User: The target is a thioredoxin domain-containing protein from Taeniidae.

Target sequence: MSKYEGSVQELDPHRLGQIEKQSRYSKTTHVILFYAAWCGHCEDLMSTFNEAAKVLSAKYSDIAFGKIDASKYKQELVHHDIKGYPTLMTLVDGNYKKFSGKRTLENISDFVGNSMSK

Starting nanobody sequence: QVQLQESGGGLVQAGGSLRLSCAASGRTFSIEAMGWFRQAPGKEREFVAAVRWSDGKTYNADSVKGRFTISRDNAKNTVSLQMNSLKPEDTAVYYCAALVYNGVTGLFYDYWGQGTQVTVSS

In silico complex, binder last:
């Protein structure tokens, strides 16, 4: 299952850095999944994440979804405090917030909505 | 906490074979997958092969399909990588890795060995 689906952008450390620099000057909320591509157990979360991207992008105009293989880029992501997989974060006005709880569409949608509304 | 110990690396002529082994110790009851990655000088670490613990399904990178076989010891937390038809481009440090599920955090954690050198001479 290697195909990128929906509006979720596959990121590398360079592109993530650009997003982080721009976040302080943009209204866009970035929702970023830090995952491990070699783990077959991540397939269900990836499906849920892709669905959240579709639903929330239809609901909000200032939102973008991305994912990055944090096991591949572990050295480049040492400052992101990725302790395990998957780790889901929002980036709003230059600030990361980390999702916690059951990884359901409802809980992810609530987390993103709360991150956007402040 | 999981510790991984690789063995079996070395020097081999092109066309030859090697068998790598990796033993997991510590809190191994929650291992979900084990596998091998490799890194050649100046290149990014790349996936080689993995085996899923729940059903034994194996995964191989396209570059090694038909040449490398990963296997799991049913009674032990040990994986082996049989490497046949070796090529100079297979030269790299091979790292054993494990994904471990933590039921308290709900996350998967990766653990890595120290690596073993494989050198394939022409």
């Amino acid at each position: 299952m290697s195909k990128y689906e929906g509006s979720v952008q596959e990121l590398d450390p360079h592109r993530l850095g650009q997003i982080e620099k721009q976040s302080r000057y943009s209204k866009t909320t970035h929702v970023i999944l830090f995952y491990a591509a070699w783990c077959g157990h991540c397939e269900d979360l990836m499906s849920t994440f892709n669905e959240a991207a579709k639903v929330l992008s239809a609901k909000y105009s200032d939102i973008a979804f991305g994912k990055i293989d944090a096991s591949k880029y572990k050295q480049e992501l040492v400052h992101h405090d990725i302790k395990g997989y998957p780790t889901l974060m929002t980036l709003v006005d230059g600030n990361y917030k980390k999702f916690s709880g059951k990884r359901t569409l409802e809980n992810i949608s609530d987390f993103v909505g709360n991150s956007m509304s402040k | 906490q999981v510790q991984l110990q690789e063995s079996g690396g070395g020097l081999v002529q092109a066309g030859g074979s090697l068998r790598l082994s990796c033993a997991a110790s510590g809190r191994t009851f929650s291992i979900e997958a084990m596998g091998w990655f490799r890194q050649a000088p100046g290149k990014e670490r790349e996936f080689v092969a993995a085996v899923r613990w729940s059903d034994g399904k194996t995964y191989n990178a396209d570059s090694v399909k038909g040449r490398f076989t990963i296997s799991r010891d049913n009674a032990k937390n040990t994986v082996s990588l049989q490497m046949n038809s070796l090529k100079p481009e297979d030269t790299a440090v091979y790292y054993c890795a494990a994904l471990v599920y933590n039921g308290v955090t709900g996350l998967f954690y990766d653990y890595w060995g120290q690596g073993t050198q494989v050198t394939v001479s022409s």

Reply: Every structure and effect here is predicted, and none comes from measurement.

User: The first candidate has E32->S and L107->Y. Binder E32 in CDR1 grazes target H41, while L107 in CDR3 rests on target G84 and P86. Is there any binding benefit?

Reply: No predicted benefit and no harm, so the starting design remains the reference. S32 has no stable contact, and Y107 adds target R103 to leucine's partners without evident gain.

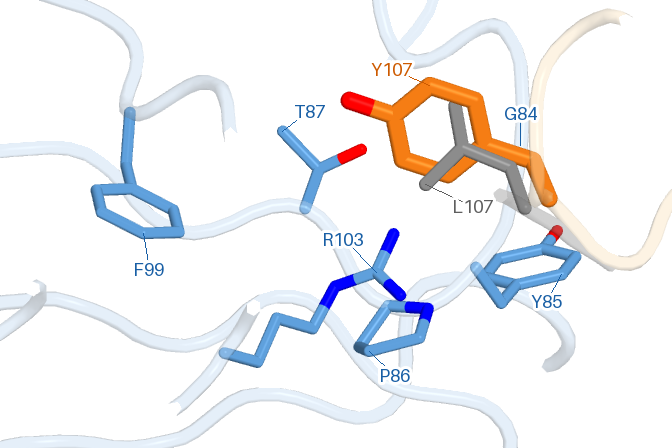
L107->Y is shown near target G84, P86 and R103, with the old side chain gray, the new one orange and target residues blue. Each close-up shows one of several predicted models, with close polar atoms joined by dashes; the text goes by what most predictions agree on, which may be fewer bonds.

User: Binder F108 in CDR3 touches target H41 and shares a backbone hydrogen bond with target Y85. Does the F108->W candidate lose affinity?

Reply: No, predicted affinity is preserved, and the reference stays. W108 keeps the backbone bond and leans on target Y85 and P86 instead of H41, apparently an even trade.

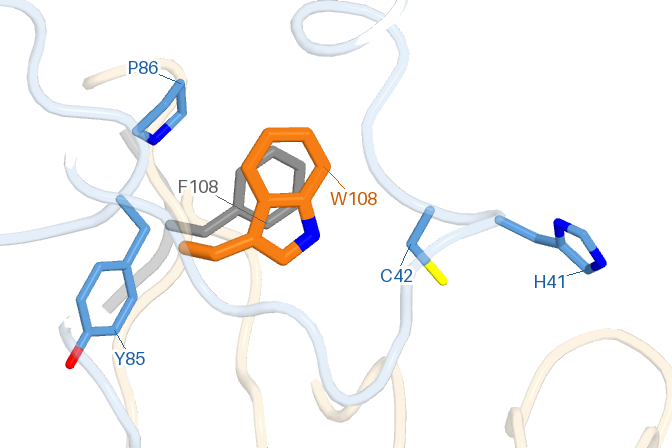
F108->W is shown with target H41, Y85 and P86.

User: Binder D110 in CDR3 forms a salt bridge with target K74, and both touches and hydrogen-bonds to target Y85. What is expected of D110->L?

Reply: Binding is likely impaired relative to the reference. No reliable pose emerges, but leucine can supply neither polar bond, which may explain the loss.

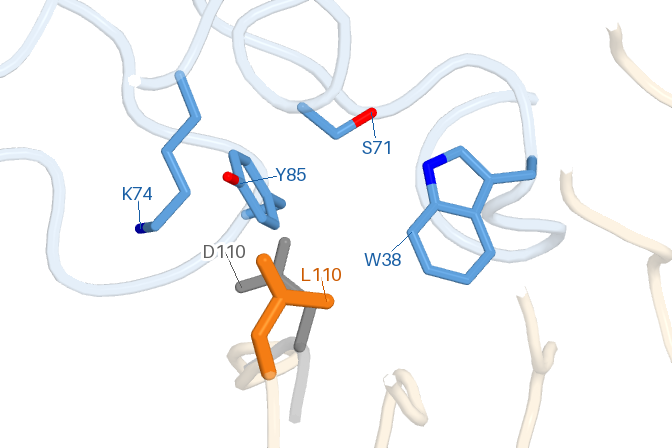
D110->L is shown with target K74 and Y85.

User: Binder R52 in CDR2 has no stable contact, and G106 in CDR3 hydrogen-bonds through its backbone to target R103. Any benefit from R52->H with G106->D?

Reply: Yes, a predicted benefit, and this becomes the reference. H52 meets target H41, D106 adds a salt bridge to its backbone bond with target R103, and binder L99 gains target Y85. Charge pairing plausibly helps, though neither substitution is tested alone.

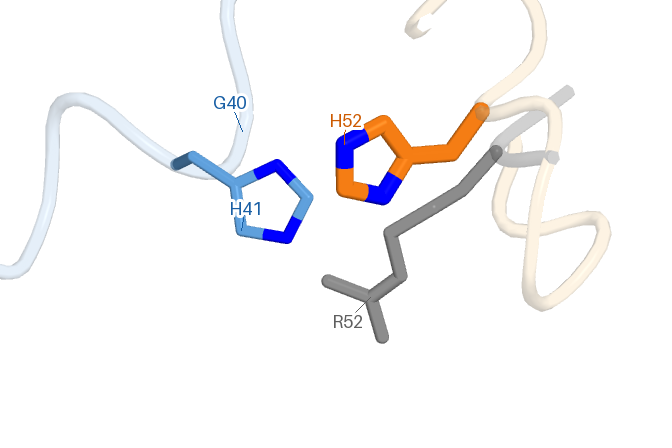
R52->H is shown with target G40 and H41.

User: Binder H52 touches target H41, and L99 in CDR3 nestles against target W38, C39 and Y85. Does H52->R with L99->S lose affinity?

Reply: Yes, the predicted loss is large, with no dependable pose. The starting design docks with R52, so suspicion falls on the small, polar serine facing a hydrophobic patch, although both changes may contribute.

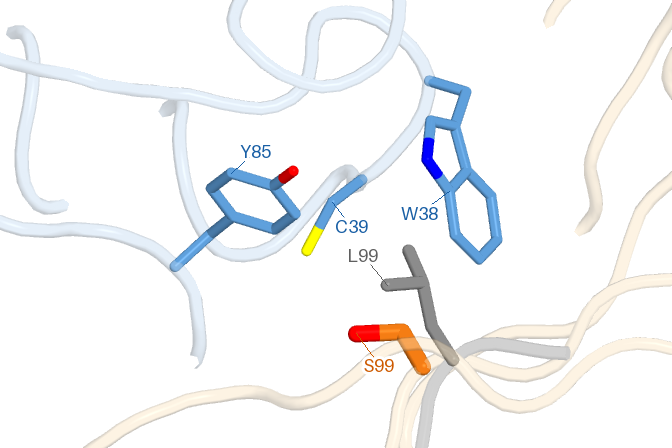
L99->S is shown with target W38, C39 and Y85.

User: Binder F108 now contacts target C39, H41 and Y85, alongside its backbone bond. How should F108->A compare with the reference?

Reply: Binding is likely improved, making this the new reference. A108 keeps only the backbone bond to target Y85. Elsewhere, binder E32 gains a hydrogen bond to the target G40 backbone, Y59 gains one to target E43, and Y101 reaches target H41. Removing the ring may let neighboring loops settle closer.

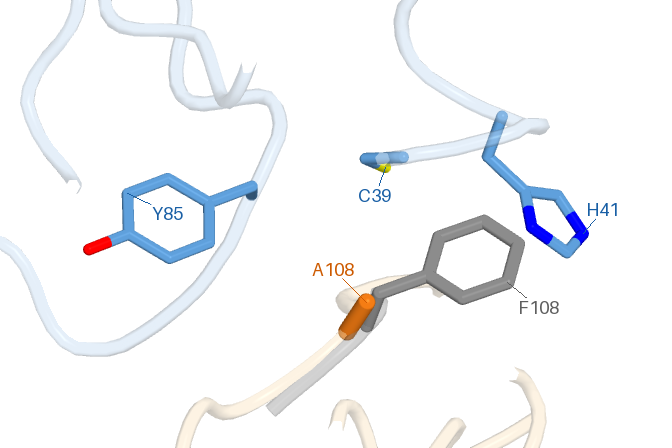
F108->A is shown with target C39, H41 and Y85.

User: Binder E32 hydrogen-bonds to target H41 and the G40 backbone. In CDR3, Y101 touches target H41 and G103 has no stable partner. Any benefit from E32->D, Y101->V and G103->A?

Reply: Yes, a predicted benefit, and all three enter the reference. D32 bonds to the backbones of target G40 and H41, V101 still touches H41, and A103 remains free. Binder H52 gains target G40 and E43, and D106 bonds to target H41, while a few contacts lapse, including the bond from binder D110 to target Y85. Shorter side chains may fit this helix better, but the credit cannot be divided.

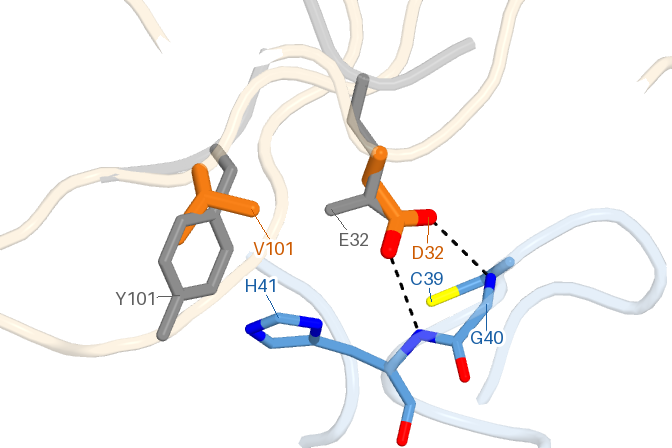
E32->D and Y101->V are shown with target C39, G40 and H41.

User: In CDR3, A97 touches target W38, and L107 lies across target G84, Y85 and P86. Does A97->I with L107->E lose affinity?

Reply: Yes, predicted affinity falls. I97 still meets target W38. E107 forms a salt bridge with target K98 but leaves Y85 and P86, suggesting that the charge pair cannot replace nonpolar packing, though I97 may share the blame.

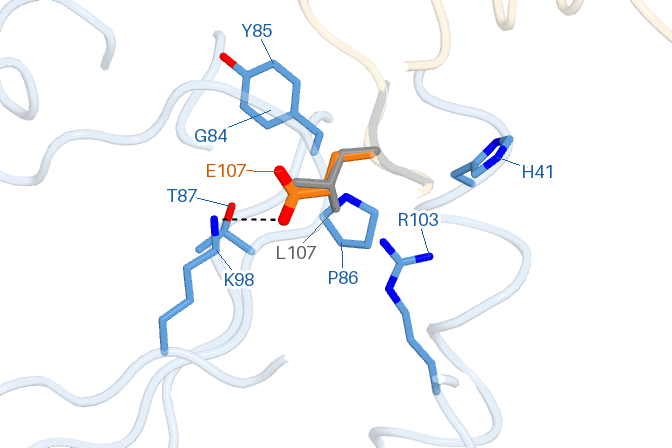
L107->E is shown with target G84, Y85, P86 and K98.

User: What is expected when L107->F alone replaces that leucine on target G84, Y85 and P86?

Reply: Binding is likely impaired. F107 retains only target G84, so shape seems to matter here as well as hydrophobicity.

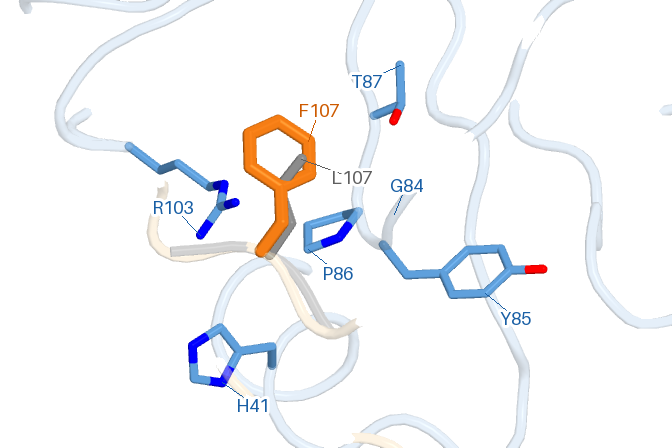
L107->F is shown with target G84, Y85 and P86.

User: Binder L107 covers that same stretch, and A108 makes just its backbone bond to target Y85. Any benefit from L107->I with A108->M?

Reply: None, the pair is a predicted liability. I107 holds only target G84. M108 adds contacts with target C39, H41 and Y85, but binder V101 and D106 lose H41, and H52 loses its bond to target E43. Altered branching, renewed crowding or both could be responsible.

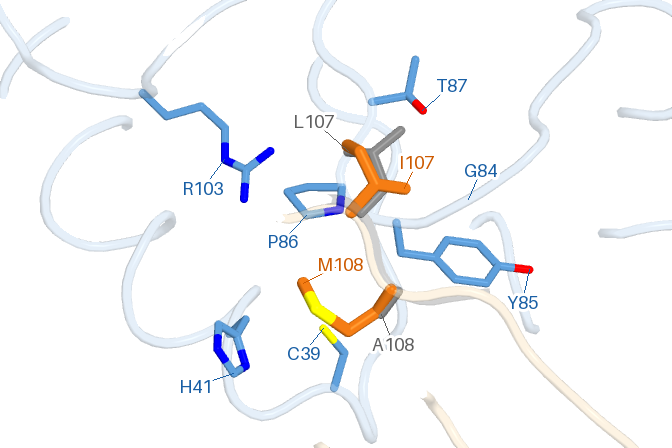
L107->I and A108->M are shown with target H41, G84, Y85 and P86.

User: In CDR3, L99 sits against target W38, C39 and Y85, while T105 skims target R103. Does L99->F with T105->E lose affinity?

Reply: Yes, modelled affinity drops. F99 adds target A36, E105 still hardly reaches target R103, and binder L107 loses target P86. The larger ring may displace the loop, though its effect is not isolated.

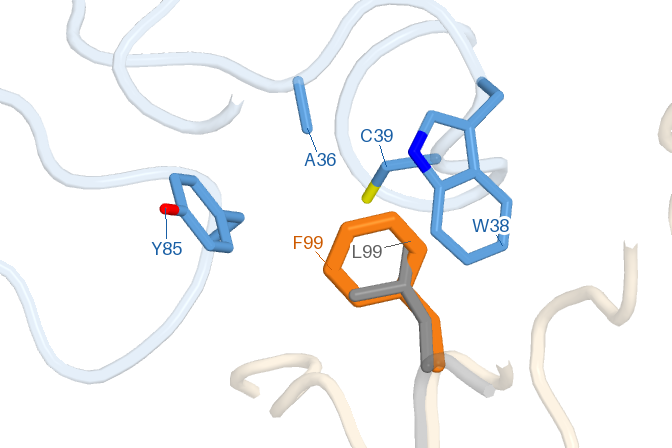
L99->F is shown with target A36, W38, C39 and Y85.

User: Binder L99 covers the target W38 patch, D106 bonds to target H41 and R103, and Y109 in CDR3 rests on target K83 and G84. What is the outlook for L99->E, D106->P and Y109->A?

Reply: Binding is likely far weaker than the reference's, and no pose is trustworthy. Burying a charge, removing a salt bridge and deleting an aromatic ring could each hurt.

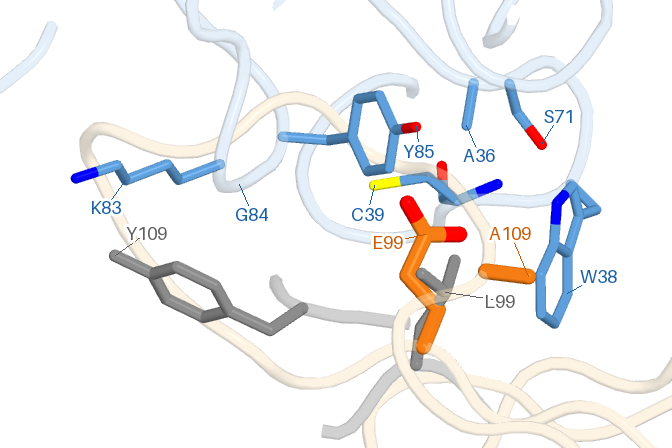
L99->E and Y109->A are overlaid on the reference pose near target W38, K83, G84 and Y85.

User: Binder A33 in CDR1 touches target W38, V101 touches target H41, and L107 spans target G84 to P86. Any benefit from A33->P, V101->L and L107->R?

Reply: None, they are a severe predicted liability. P33 and L101 keep their partners. R107 bonds to the backbones of target P86 and F99 but lies near the positive target R103, and binder D32 loses its hold on target G40 and H41. Charge repulsion and a distorted CDR1 are both plausible causes.

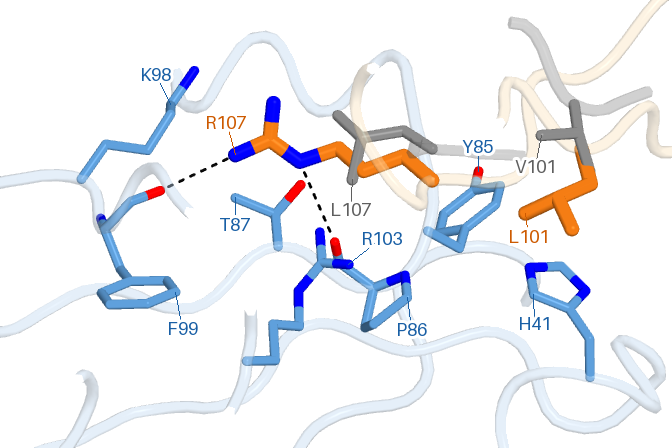
L107->R and V101->L are shown with target H41, P86, F99 and R103.

User: Binder D32 bonds to target G40 and H41, Y59 in CDR2 to target E43, and A108 to target Y85. Does combining D32->S, Y59->W and A108->I lose affinity?

Reply: Yes, predicted affinity falls sharply. S32 disengages, W59 turns to target W38, and I108 presses on target C39 and H41. Binder H52 and K57 also lose their bonds to target E43, so the combination seems to unravel the polar network along this helix.

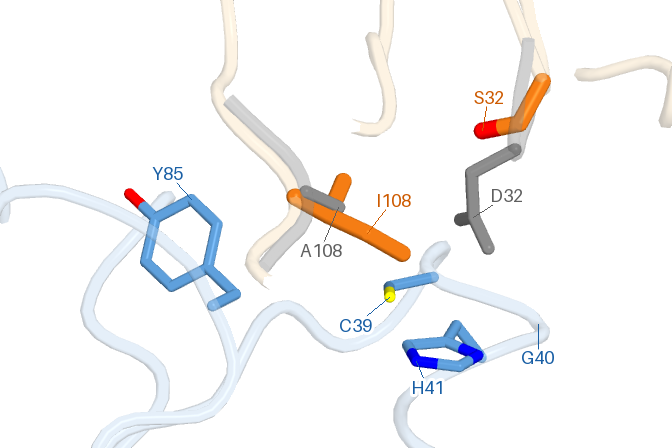
A108->I and D32->S are shown with target C39, G40, H41 and Y85.

User: Binder L99 contacts the target W38 patch, T105 brushes target R103, and D110 pairs with target K74. What is expected of L99->A, T105->S and D110->N?

Reply: Binding is likely much impaired, with no clear pose. Reduced hydrophobic bulk and a neutralized salt bridge are reasonable suspects.

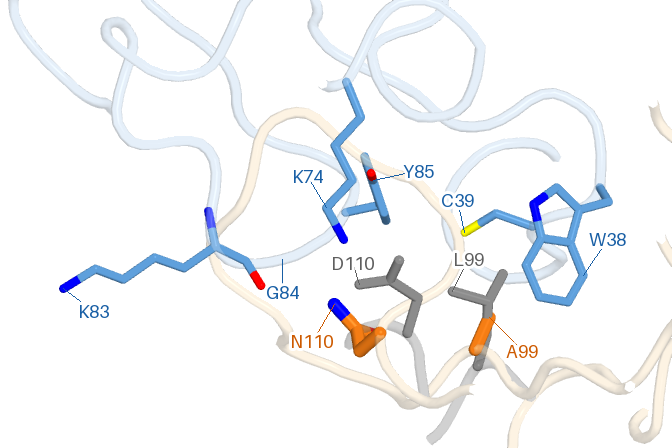
D110->N and L99->A are overlaid on the reference pose near target W38, K74 and Y85.

User: Binder Y59 hydrogen-bonds to target E43. Any benefit from Y59->S?

Reply: Neither benefit nor harm is predicted, so the reference keeps Y59. S59 makes no lasting contact, while binder D106 gains a backbone bond to target H41. The tyrosine looks dispensable, perhaps because binder H52 and K57 also engage target E43.

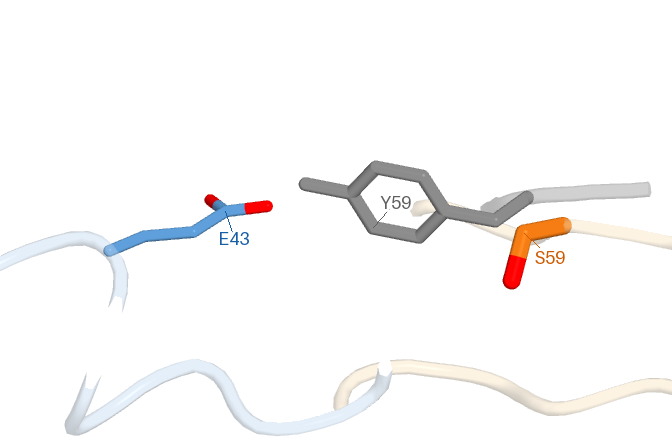
Y59->S is shown with target E43.

User: Binder L99 meets the target W38 patch, D106 holds target H41 and R103, and Y109 covers target K83 and G84. Does combining L99->A, D106->G and Y109->G lose affinity?

Reply: Yes, a large loss is predicted, and the pose is uncertain. Three contacting side chains are cut back together, and the glycines may also loosen CDR3.

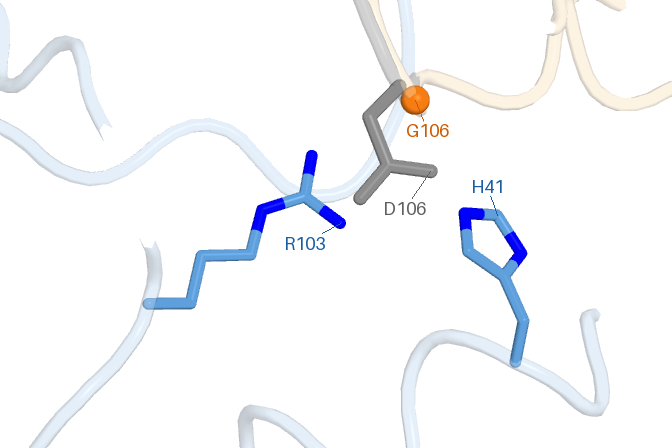
D106->G is shown with target H41 and R103.

User: With binder L107 lying on target G84, Y85 and P86, how should L107->Y alone compare with the reference?

Reply: Binding is likely impaired. Y107 touches target G84 and R103 but gives up Y85 and P86. In the first candidate, tyrosine keeps target P86 and does no evident harm, so its fit seems to depend on the surrounding interface.

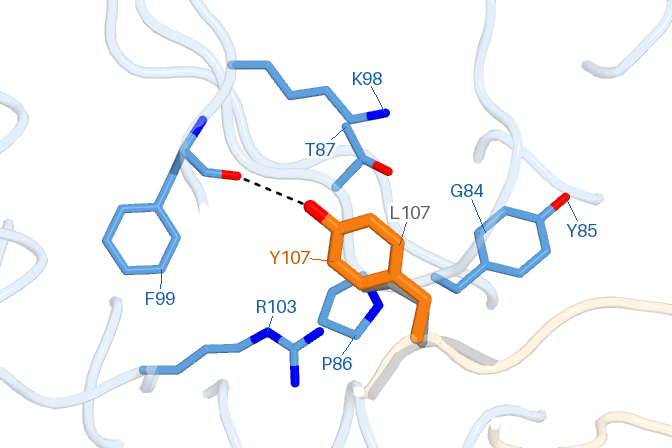
L107->Y is shown with target G84, Y85, P86 and R103.

User: Which design comes out best, and what does this target want?

Reply: The best carries E32->D, R52->H, Y101->V, G103->A, G106->D and F108->A. It has a confidently modelled interface and is predicted to bind far better than the start.

Final sequence: QVQLQESGGGLVQAGGSLRLSCAASGRTFSIDAMGWFRQAPGKEREFVAAVHWSDGKTYNADSVKGRFTISRDNAKNTVSLQMNSLKPEDTAVYYCAALVVNAVTDLAYDYWGQGTQVTVSS

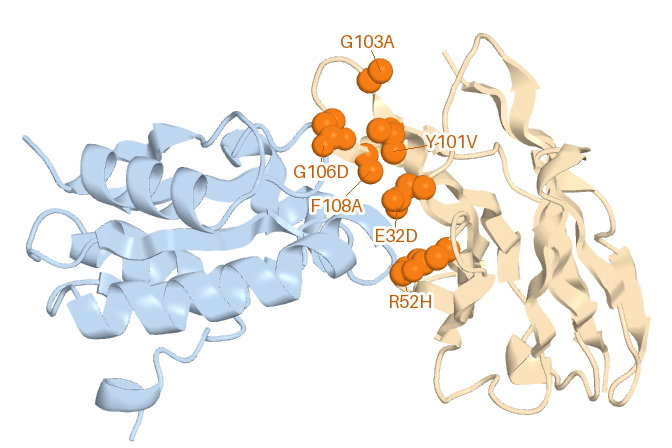
The whole complex shows the target in pale blue and the binder in pale orange, with side chains changed from the start as orange spheres.

The predictions favor an interface carried by CDR3, with leucine at 99 against target W38, C39 and Y85, and leucine at 107 across target G84 to P86. Alanine suits 108, where the backbone supplies the bond to target Y85. Aspartates at 110 and 106 complement target K74 and R103, with the more direct evidence for 110. Binder Y109 covers target K83 and G84, though it is never varied alone.

Along the target helix bearing G40, H41 and E43, the predictions favor compact and hydrogen-bonding partners: binder D32, H52 and V101, supported by K57, while position 59 tolerates serine. They argue against removing the charge at 110 or placing aromatics at 107 in this interface. On the less direct evidence of combined substitutions, they also discourage replacing L99, putting a charge at 107 or restoring bulk at 108.